Researcher: The binder covers a surface of bacterial fructose-6-phosphate aldolase made of helices, a strand and neighbouring loops.

Target: MVNVTLCFSAGQALLAAKAGAAFISPFVGRLDDICLDGLDLIADICTIYNNYEFKTEVLVASVRNPVHIIESAKMGADVATCPPNVIRQLYKHPLTDKGLAAFVEDWKNTGQSIL

Starting 94-residue minibinder: GERYVYEVTSDKGRADMVQRALMLFLLLLDELEDMEDPDEEAILTLGKVPDPDEDANSVRFTFYRRVGDRRIRLTATLYVKGNSARIVVTSEDQ

Predicted starting complex, target first:
Amino acid sequence: MVNVTLCFSAGQALLAAKAGAAFISPFVGRLDDICLDGLDLIADICTIYNNYEFKTEVLVASVRNPVHIIESAKMGADVATCPPNVIRQLYKHPLTDKGLAAFVEDWKNTGQSIL
Amino acid sequence: GERYVYEVTSDKGRADMVQRALMLFLLLLDELEDMEDPDEEAILTLGKVPDPDEDANSVRFTFYRRVGDRRIRLTATLYVKGNSARIVVTSEDQ
């Protein structure tokens, strides 16, 4: 199983897929850091891979915020890696937070633990 | 490793069941997000998660949690099918 990482261009992704890579890992935030739109890379890769039905999965890396995740999902990317605080941002909402507070209290009262 | 399964149903219909399942799942994600390891990264599957019961809808996250000097990999998966949902949490020592 081969994961081609540090992908910054659609050309790299095309060659990796043709070589039979299991995953391609485009780095969105690092492209943004040099004033390129990193999400354009995700769109290009997903379009190319869909056009030729490549089996290579798109693992979006260098994720900085929920927009990176949501836009990548709209494009059909397969996986995202991100700092855990970005996950928290995905479901942050005043109405959800109020309901979660009630569930946290109920959960603590059951004494249950994941570990 | 350990495995925890939490089932969610509702006598108020499927929409209420799904809302309750999402609320509990969000609670579990918040518990997992309380880890103090700044080098941890979460893995989120964006597409369908493979399931032996092919018609299930699912959301999956993988987190790491430090307990003492051990690192525990936690995978939390919400499955929704028909009129019920399951949250499956598994843990493995690293």

Modeller: Every structure and binding change here is a computational prediction, unconfirmed by experiment. Each mutant is compared with the template, the best design so far. Replacements are in the binder, and the partners they touch are the target's.

Researcher: The start has no reliably modelled pose, so its contacts are unknown. Is L26F+D30E+I43T worse at binding?

Modeller: No, they're predicted to be comparable. Phe26 meets Tyr91, Glu30 pairs with Lys92 and Thr43 touches Thr81, without evident benefit.

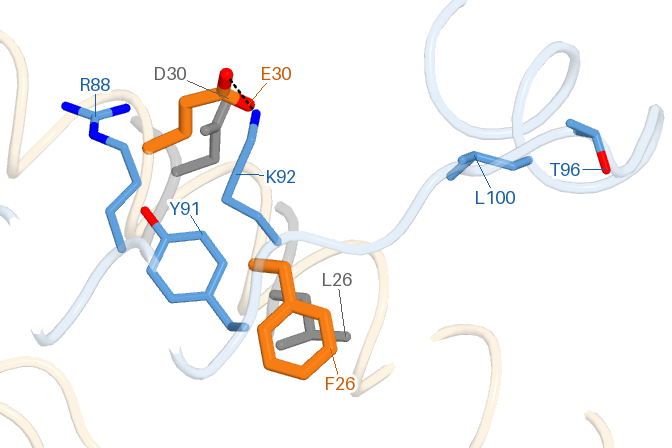
D30E and L26F near target Tyr91 and Lys92, with old side chains gray, new ones orange and target residues blue. Here and below, any dashes link polar atoms that lie close in one sampled model; some don't hold up in repeat predictions, and the text doesn't count them.

Researcher: From that same uncertain pose, would L26F+E33I make binding worse or better?

Modeller: Better, by prediction, so this becomes the template. On the binder's first helix, Phe26 meets Tyr91 while Ile33 lies against Ile87 and Arg88. Isoleucine plausibly suits that partly nonpolar patch, though neither replacement is isolated.

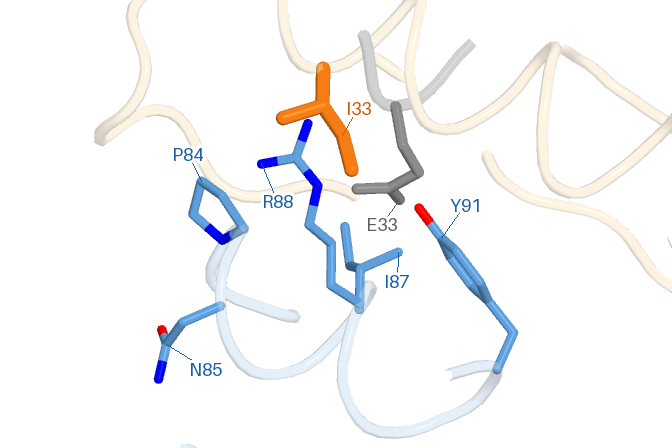
E33I beside target Ile87 and Arg88.

Researcher: Phe26 touches Tyr91, loop residue Glu41 contacts Thr81, Cys82 and Pro83, and Ile43 meets Val79. Does F26W+E41Y+I43F render the binder less effective?

Modeller: No; about equally effective, as modelled. Trp26 adds Thr96 and Phe43 adds target Leu59 and Thr81, but Tyr41 only packs against Thr81, and binder Asp34 loses its Arg88 salt bridge. Gains and losses may cancel.

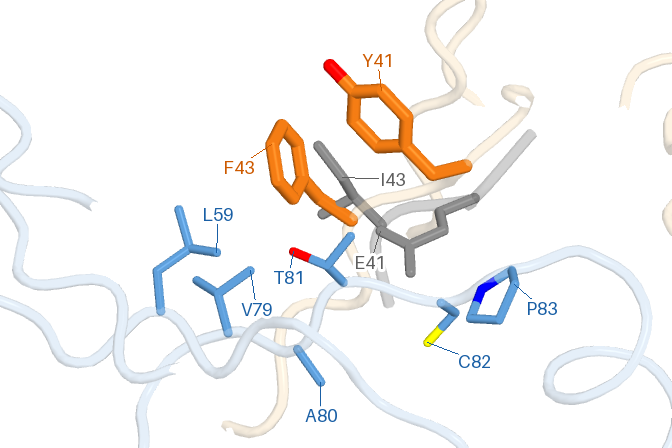
I43F and E41Y near target Leu59, Val79 and Thr81.

Researcher: Val5 has no lasting contact, Phe26 touches Tyr91, and Ala42 shares a backbone hydrogen bond with Cys82. Is V5T+F26I+A42S worth synthesizing for tighter binding?

Modeller: Probably not; predicted binding looks unchanged. Thr5 stays uninvolved, Ile26 keeps Tyr91, and Ser42 adds Ile87. Serine is probably small enough to fit.

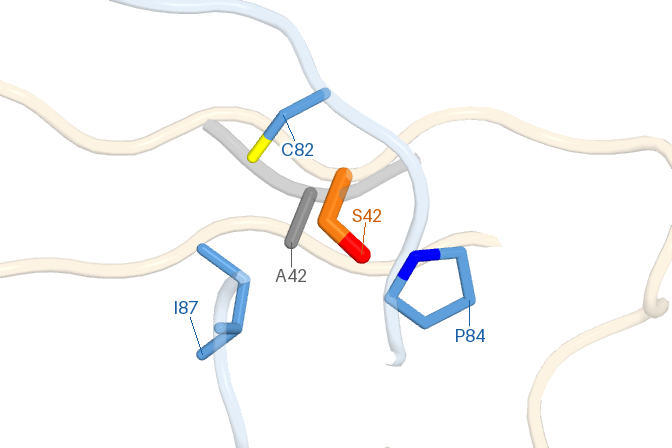
A42S near target Cys82 and Ile87.

Researcher: Thr45, on the binder's second strand, grazes Asp78 and Val79. Does T45N weaken the interaction?

Modeller: No, the computed interaction tightens, and T45N is kept. Asn45 still only grazes them, so its contacts don't explain the gain. Elsewhere, binder Asp30 gains backbone hydrogen bonds to Arg88 and Tyr91.

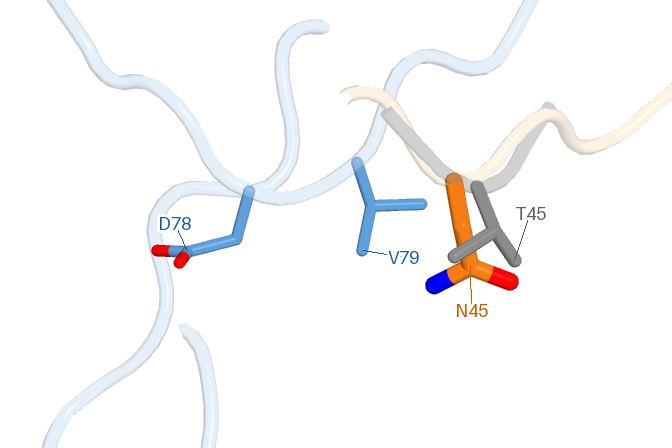
T45N beside target Asp78 and Val79.

Researcher: Asp30 forms salt bridges with Arg88 and Lys92 and bonds to Tyr91; Ile33 touches Pro84, Ile87 and Arg88. Say what D30Q+I33W does.

Modeller: It greatly loosens the predicted interaction. Neutral Gln30 keeps Tyr91 but loses the salt bridges, Trp33 trades Arg88 for Pro83, and binder Asp34 also loses Arg88. Lost charge and added bulk could both contribute.

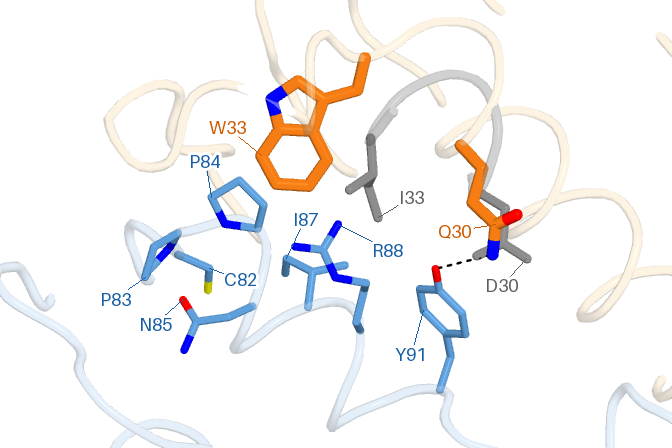
I33W and D30Q near target Pro84, Arg88 and Tyr91.

Researcher: Tyr6, on the first strand, touches Trp107, Gln112 and Ile114, and Phe26 meets Tyr91. Is Y6M+F26M worse than the template?

Modeller: No, they're comparable in the predictions. Met6 retains only Trp107 and Met26 keeps Tyr91, suggesting neither binder ring is essential.

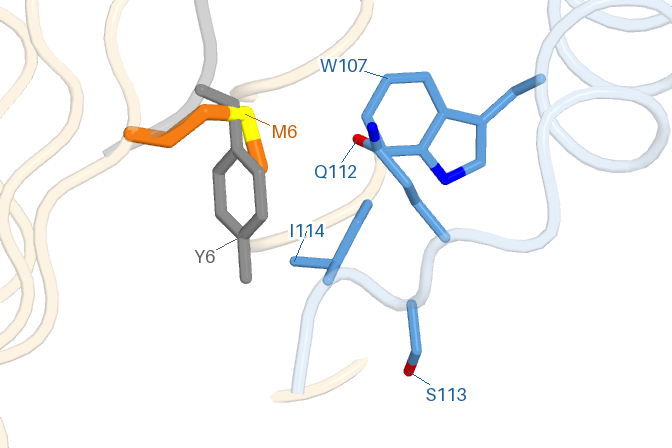
Y6M near target Trp107, Gln112 and Ile114.

Researcher: Loop residue Glu36 rests against Pro84. Hypothetically, would E36A make binding worse or better?

Modeller: Better, as computed, and it joins the template. Ala36 keeps Pro84, and binder Gly47 gains a backbone hydrogen bond with Asp78. A methyl group may suit proline's nonpolar ring better than a charged side chain does.

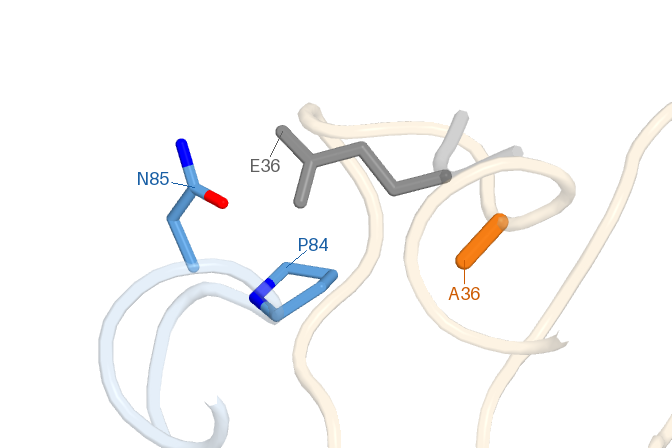
E36A beside target Pro84 and Asn85.

Researcher: Met23, in the helix, touches Leu100 and Phe103, while Glu41 hydrogen-bonds to Thr81 and Cys82. Does M23I+E41Y make the binder less effective?

Modeller: No; it's expected to bind similarly. Ile23 keeps the same partners. Tyr41 loses the hydrogen bonds but lies along Thr81, Cys82 and Pro83, which may compensate.

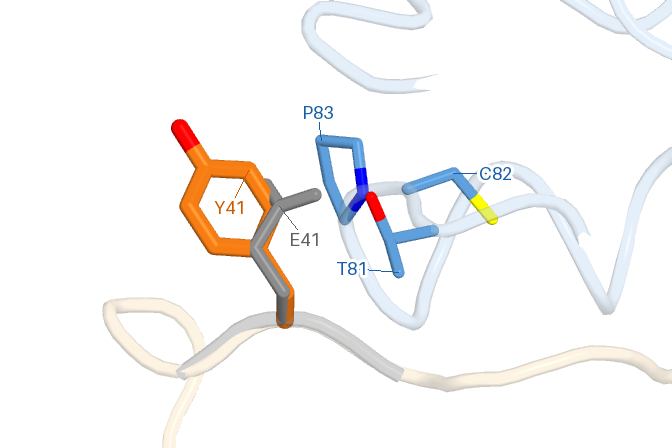
E41Y beside target Thr81, Cys82 and Pro83.

Researcher: Glu41 has those hydrogen bonds, Leu44 only pairs backbones with Ala80, and Phe61, on the third strand, touches Ile87. Is E41S+L44F+F61L worth synthesizing for tighter binding?

Modeller: Yes, likely; predicted binding improves, making this the template. Phe44 keeps the backbone bond and reaches Ile69, Ile87 and Leu90, Ser41 makes little contact, and Leu61 retains Ile87. Filling that hydrophobic patch is a plausible reason, but the replacements aren't separated.

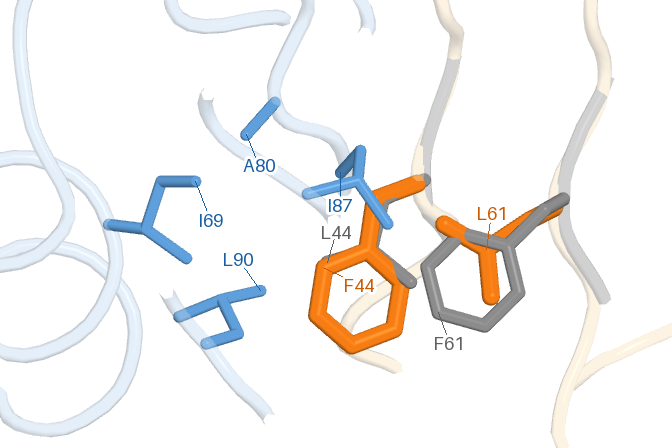
L44F and F61L near target Ile69, Ile87 and Leu90.

Researcher: Arg20 brushes Phe103; Met23 touches Thr96, Leu100 and Phe103; Ala42 bonds to Cys82 and meets Pro84. Does R20M+M23K+A42M weaken the interaction?

Modeller: Yes, severely, by prediction. Met20 has no steady partner and Lys23 keeps only Leu100. Met42 adds Ile87, while binder Phe63 loses Pro84 and Ile87. Charge on a greasy surface and crowding near Pro84 are both possible causes.

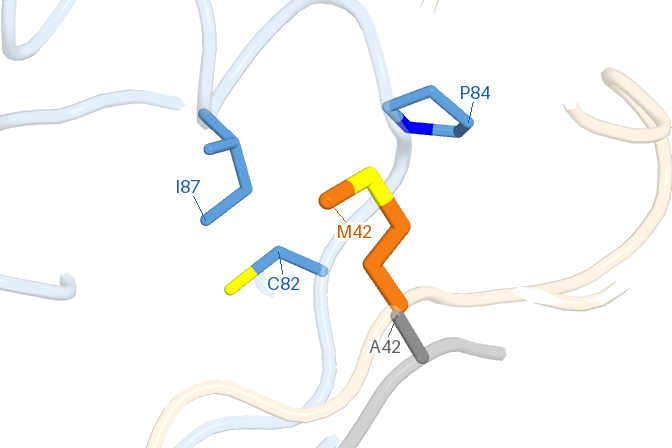
A42M near target Cys82, Pro84 and Ile87.

Researcher: With Ala42 against Cys82 and Pro84, say what A42H alone does.

Modeller: It loosens the modelled interaction sharply. His42 keeps those partners and adds Pro83, but binder Phe44 loses Ile87 and binder Phe63 loses Pro84. The ring probably disrupts its neighbours' packing.

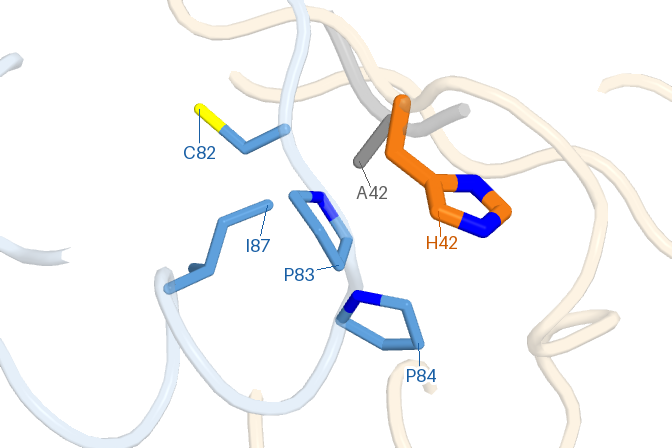
A42H near target Cys82, Pro83 and Pro84.

Researcher: Asp30 holds Arg88, Tyr91 and Lys92, and loop residue Leu46 covers Ala73 and Ala77 through Ala80. Is D30Q+L46V worse than the template?

Modeller: Yes, it's predicted to bind worse. Gln30 retains only a backbone hydrogen bond to Tyr91, and the shorter Val46 misses Ala77. Either the lost salt bridges or the reduced packing could be responsible.

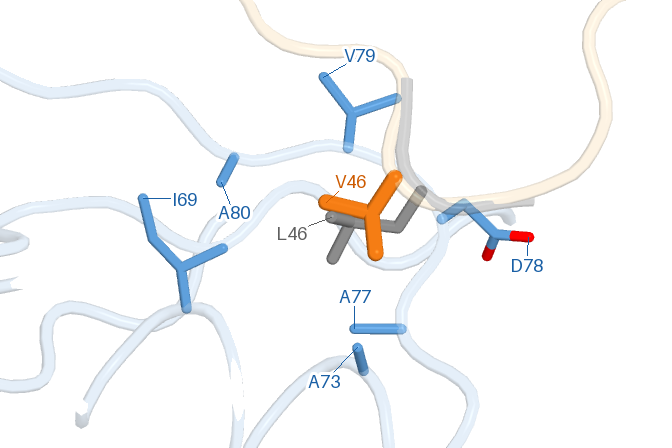
L46V near target Ala73, Ala77 and Val79.

Researcher: Phe26 meets Tyr91, and Leu46 covers that alanine-rich patch. Would F26Y+L46G make binding worse or better?

Modeller: Worse, as modelled. Tyr26 keeps Tyr91, but Gly46 retains only its backbone bond with Asp78, and binder Phe44 loses Ile87 and Leu90. Removing leucine's side chain may undermine the local packing, although it isn't isolated here.

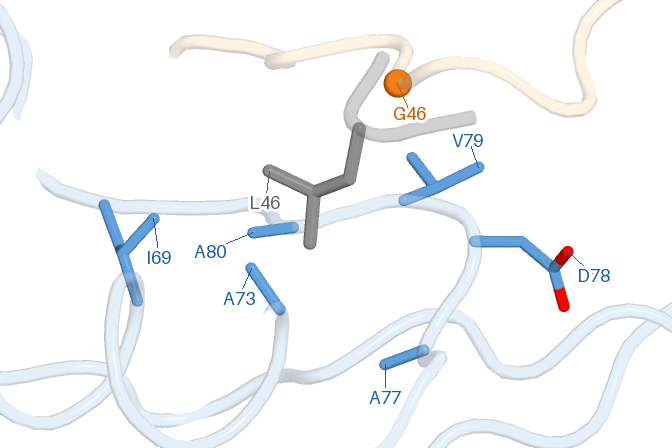
L46G near target Ala73, Ala77 and Asp78.

Researcher: Asn45 skims Asp78 and Val79. Does N45F render the binder less effective?

Modeller: No; computed binding is about equal. Phe45 settles against Val79 while binder Ala42 loses Pro84, possibly an even trade.

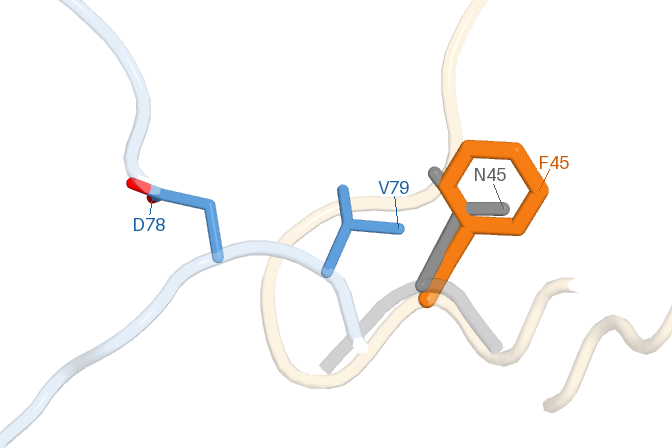
N45F beside target Asp78 and Val79.

Researcher: Asp34, in the helix, forms a salt bridge with Arg88. Is D34E worth synthesizing for tighter binding?

Modeller: Probably not; expected binding is unchanged. Glu34 keeps the bridge, though binder Asp30 loses its backbone bond to Arg88. Either acid's length seems acceptable.

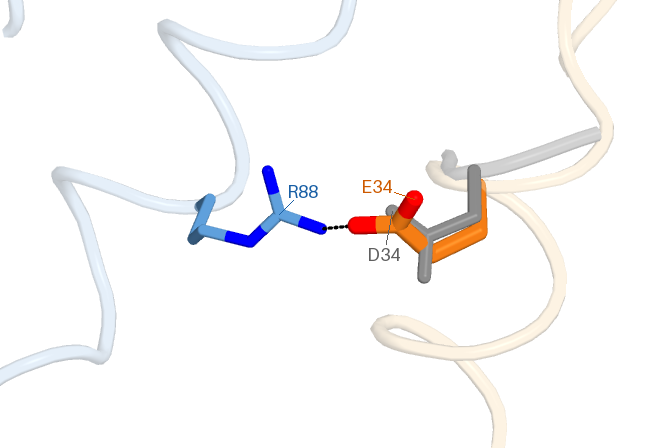
D34E beside target Arg88.

Researcher: Arg20 brushes Phe103, Ile33 touches Pro84, Ile87, Arg88 and Tyr91, and Gly47 pairs backbones with Asp78. Does R20F+I33M+G47Q weaken the interaction?

Modeller: Yes, the predicted weakening is large. Phe20 rests on Phe103, Met33 keeps the same partners, and Gln47 adds packing against Asp78. However, binder Met23, Ala36 and Leu46 lose Phe103, Pro84 and Ala80 respectively. The new side chains may displace neighbours, but none can be singled out.

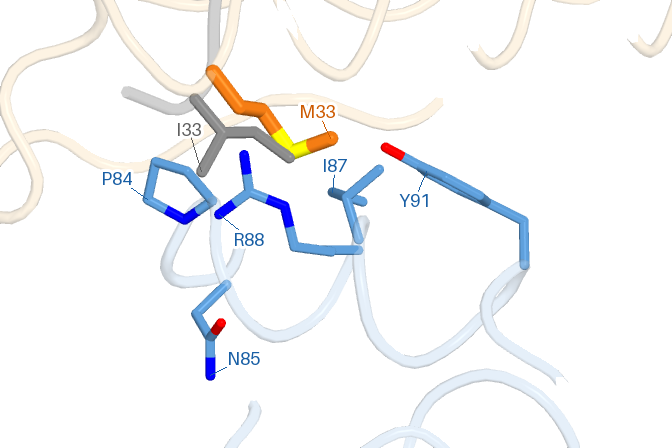
I33M near target Pro84, Ile87, Arg88 and Tyr91.

Researcher: Glu31, in the helix, scarcely reaches Ile114 and Leu115. Say what E31V does.

Modeller: Nothing notable; the modelled interaction holds. Val31 contacts Leu115, but the target's chain end may be too mobile to reward it.

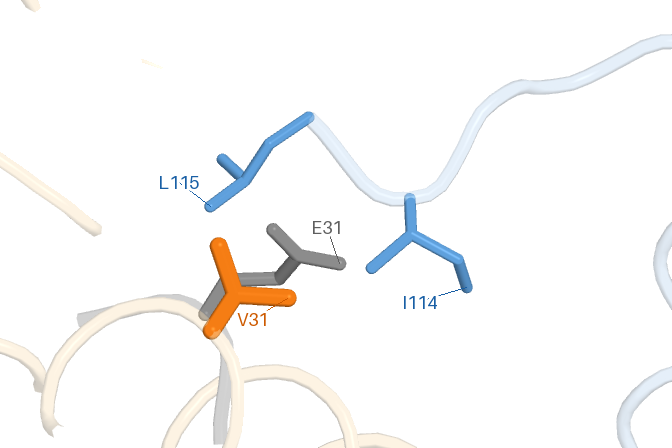
E31V near target Ile114 and Leu115.

Researcher: Leu32 touches Leu115, and Phe44 sits among Ile69, Ile87 and Leu90. Is L32F+F44W worse than the template?

Modeller: Yes, far worse in predicted binding. Both positions keep their partners, so the contacts don't explain it. Either larger side chain might strain the fit.

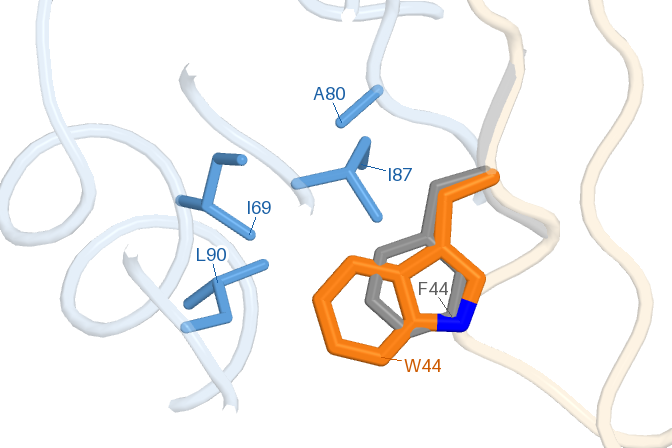
F44W near target Ile69, Ile87 and Leu90.

Researcher: Which design is best overall?

Modeller: The template carrying L26F+E33I+E36A+E41S+L44F+T45N+F61L. It is predicted to bind far better than the start, with a confidently modelled interface.

Its sequence: GERYVYEVTSDKGRADMVQRALMLFFLLLDELIDMADPDESAIFNLGKVPDPDEDANSVRLTFYRRVGDRRIRLTATLYVKGNSARIVVTSEDQ

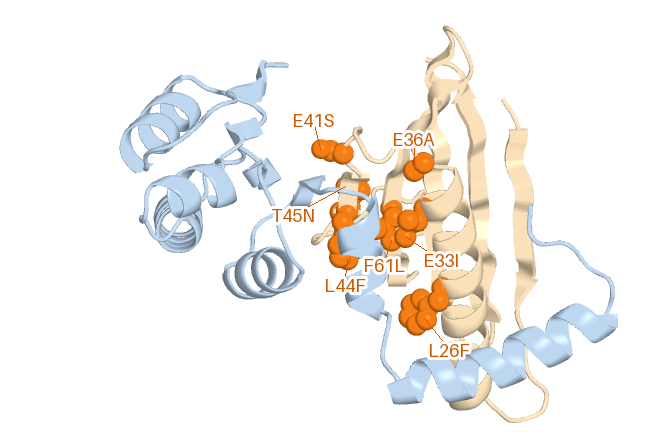
The whole final complex, with the target pale blue, the binder pale orange and side chains differing from the start as orange spheres.

Researcher: What does this target want from a binder?

Modeller: The predictions favor a hydrophobic helix face edged with acids. Binder Met23, Leu24, Leu27, Leu28 and Leu32 cover target residues between Thr96 and Leu115. Binder Phe26, Leu29 and Ile33 gather around target Tyr91, with various nonpolar side chains tolerated at 26, while acids at binder positions 30 and 34 pair with target Arg88 and Lys92.

They also favor backbone pairing from binder positions 42, 44, 46 and 47 to target Cys82, Ala80 and Asp78. Nearby, the binder does best with small residues at 36 and 42, phenylalanine at 44, leucine at 46, asparagine or phenylalanine at 45, and Leu61 and Phe63 against target Ile87.

Avoid bulk at 42. Combined replacements also argue, less directly, against neutralizing Asp30, charging position 23, shortening Leu46 or enlarging side chains that already pack well. Extra contact often brings no predicted gain when neighbouring residues lose theirs.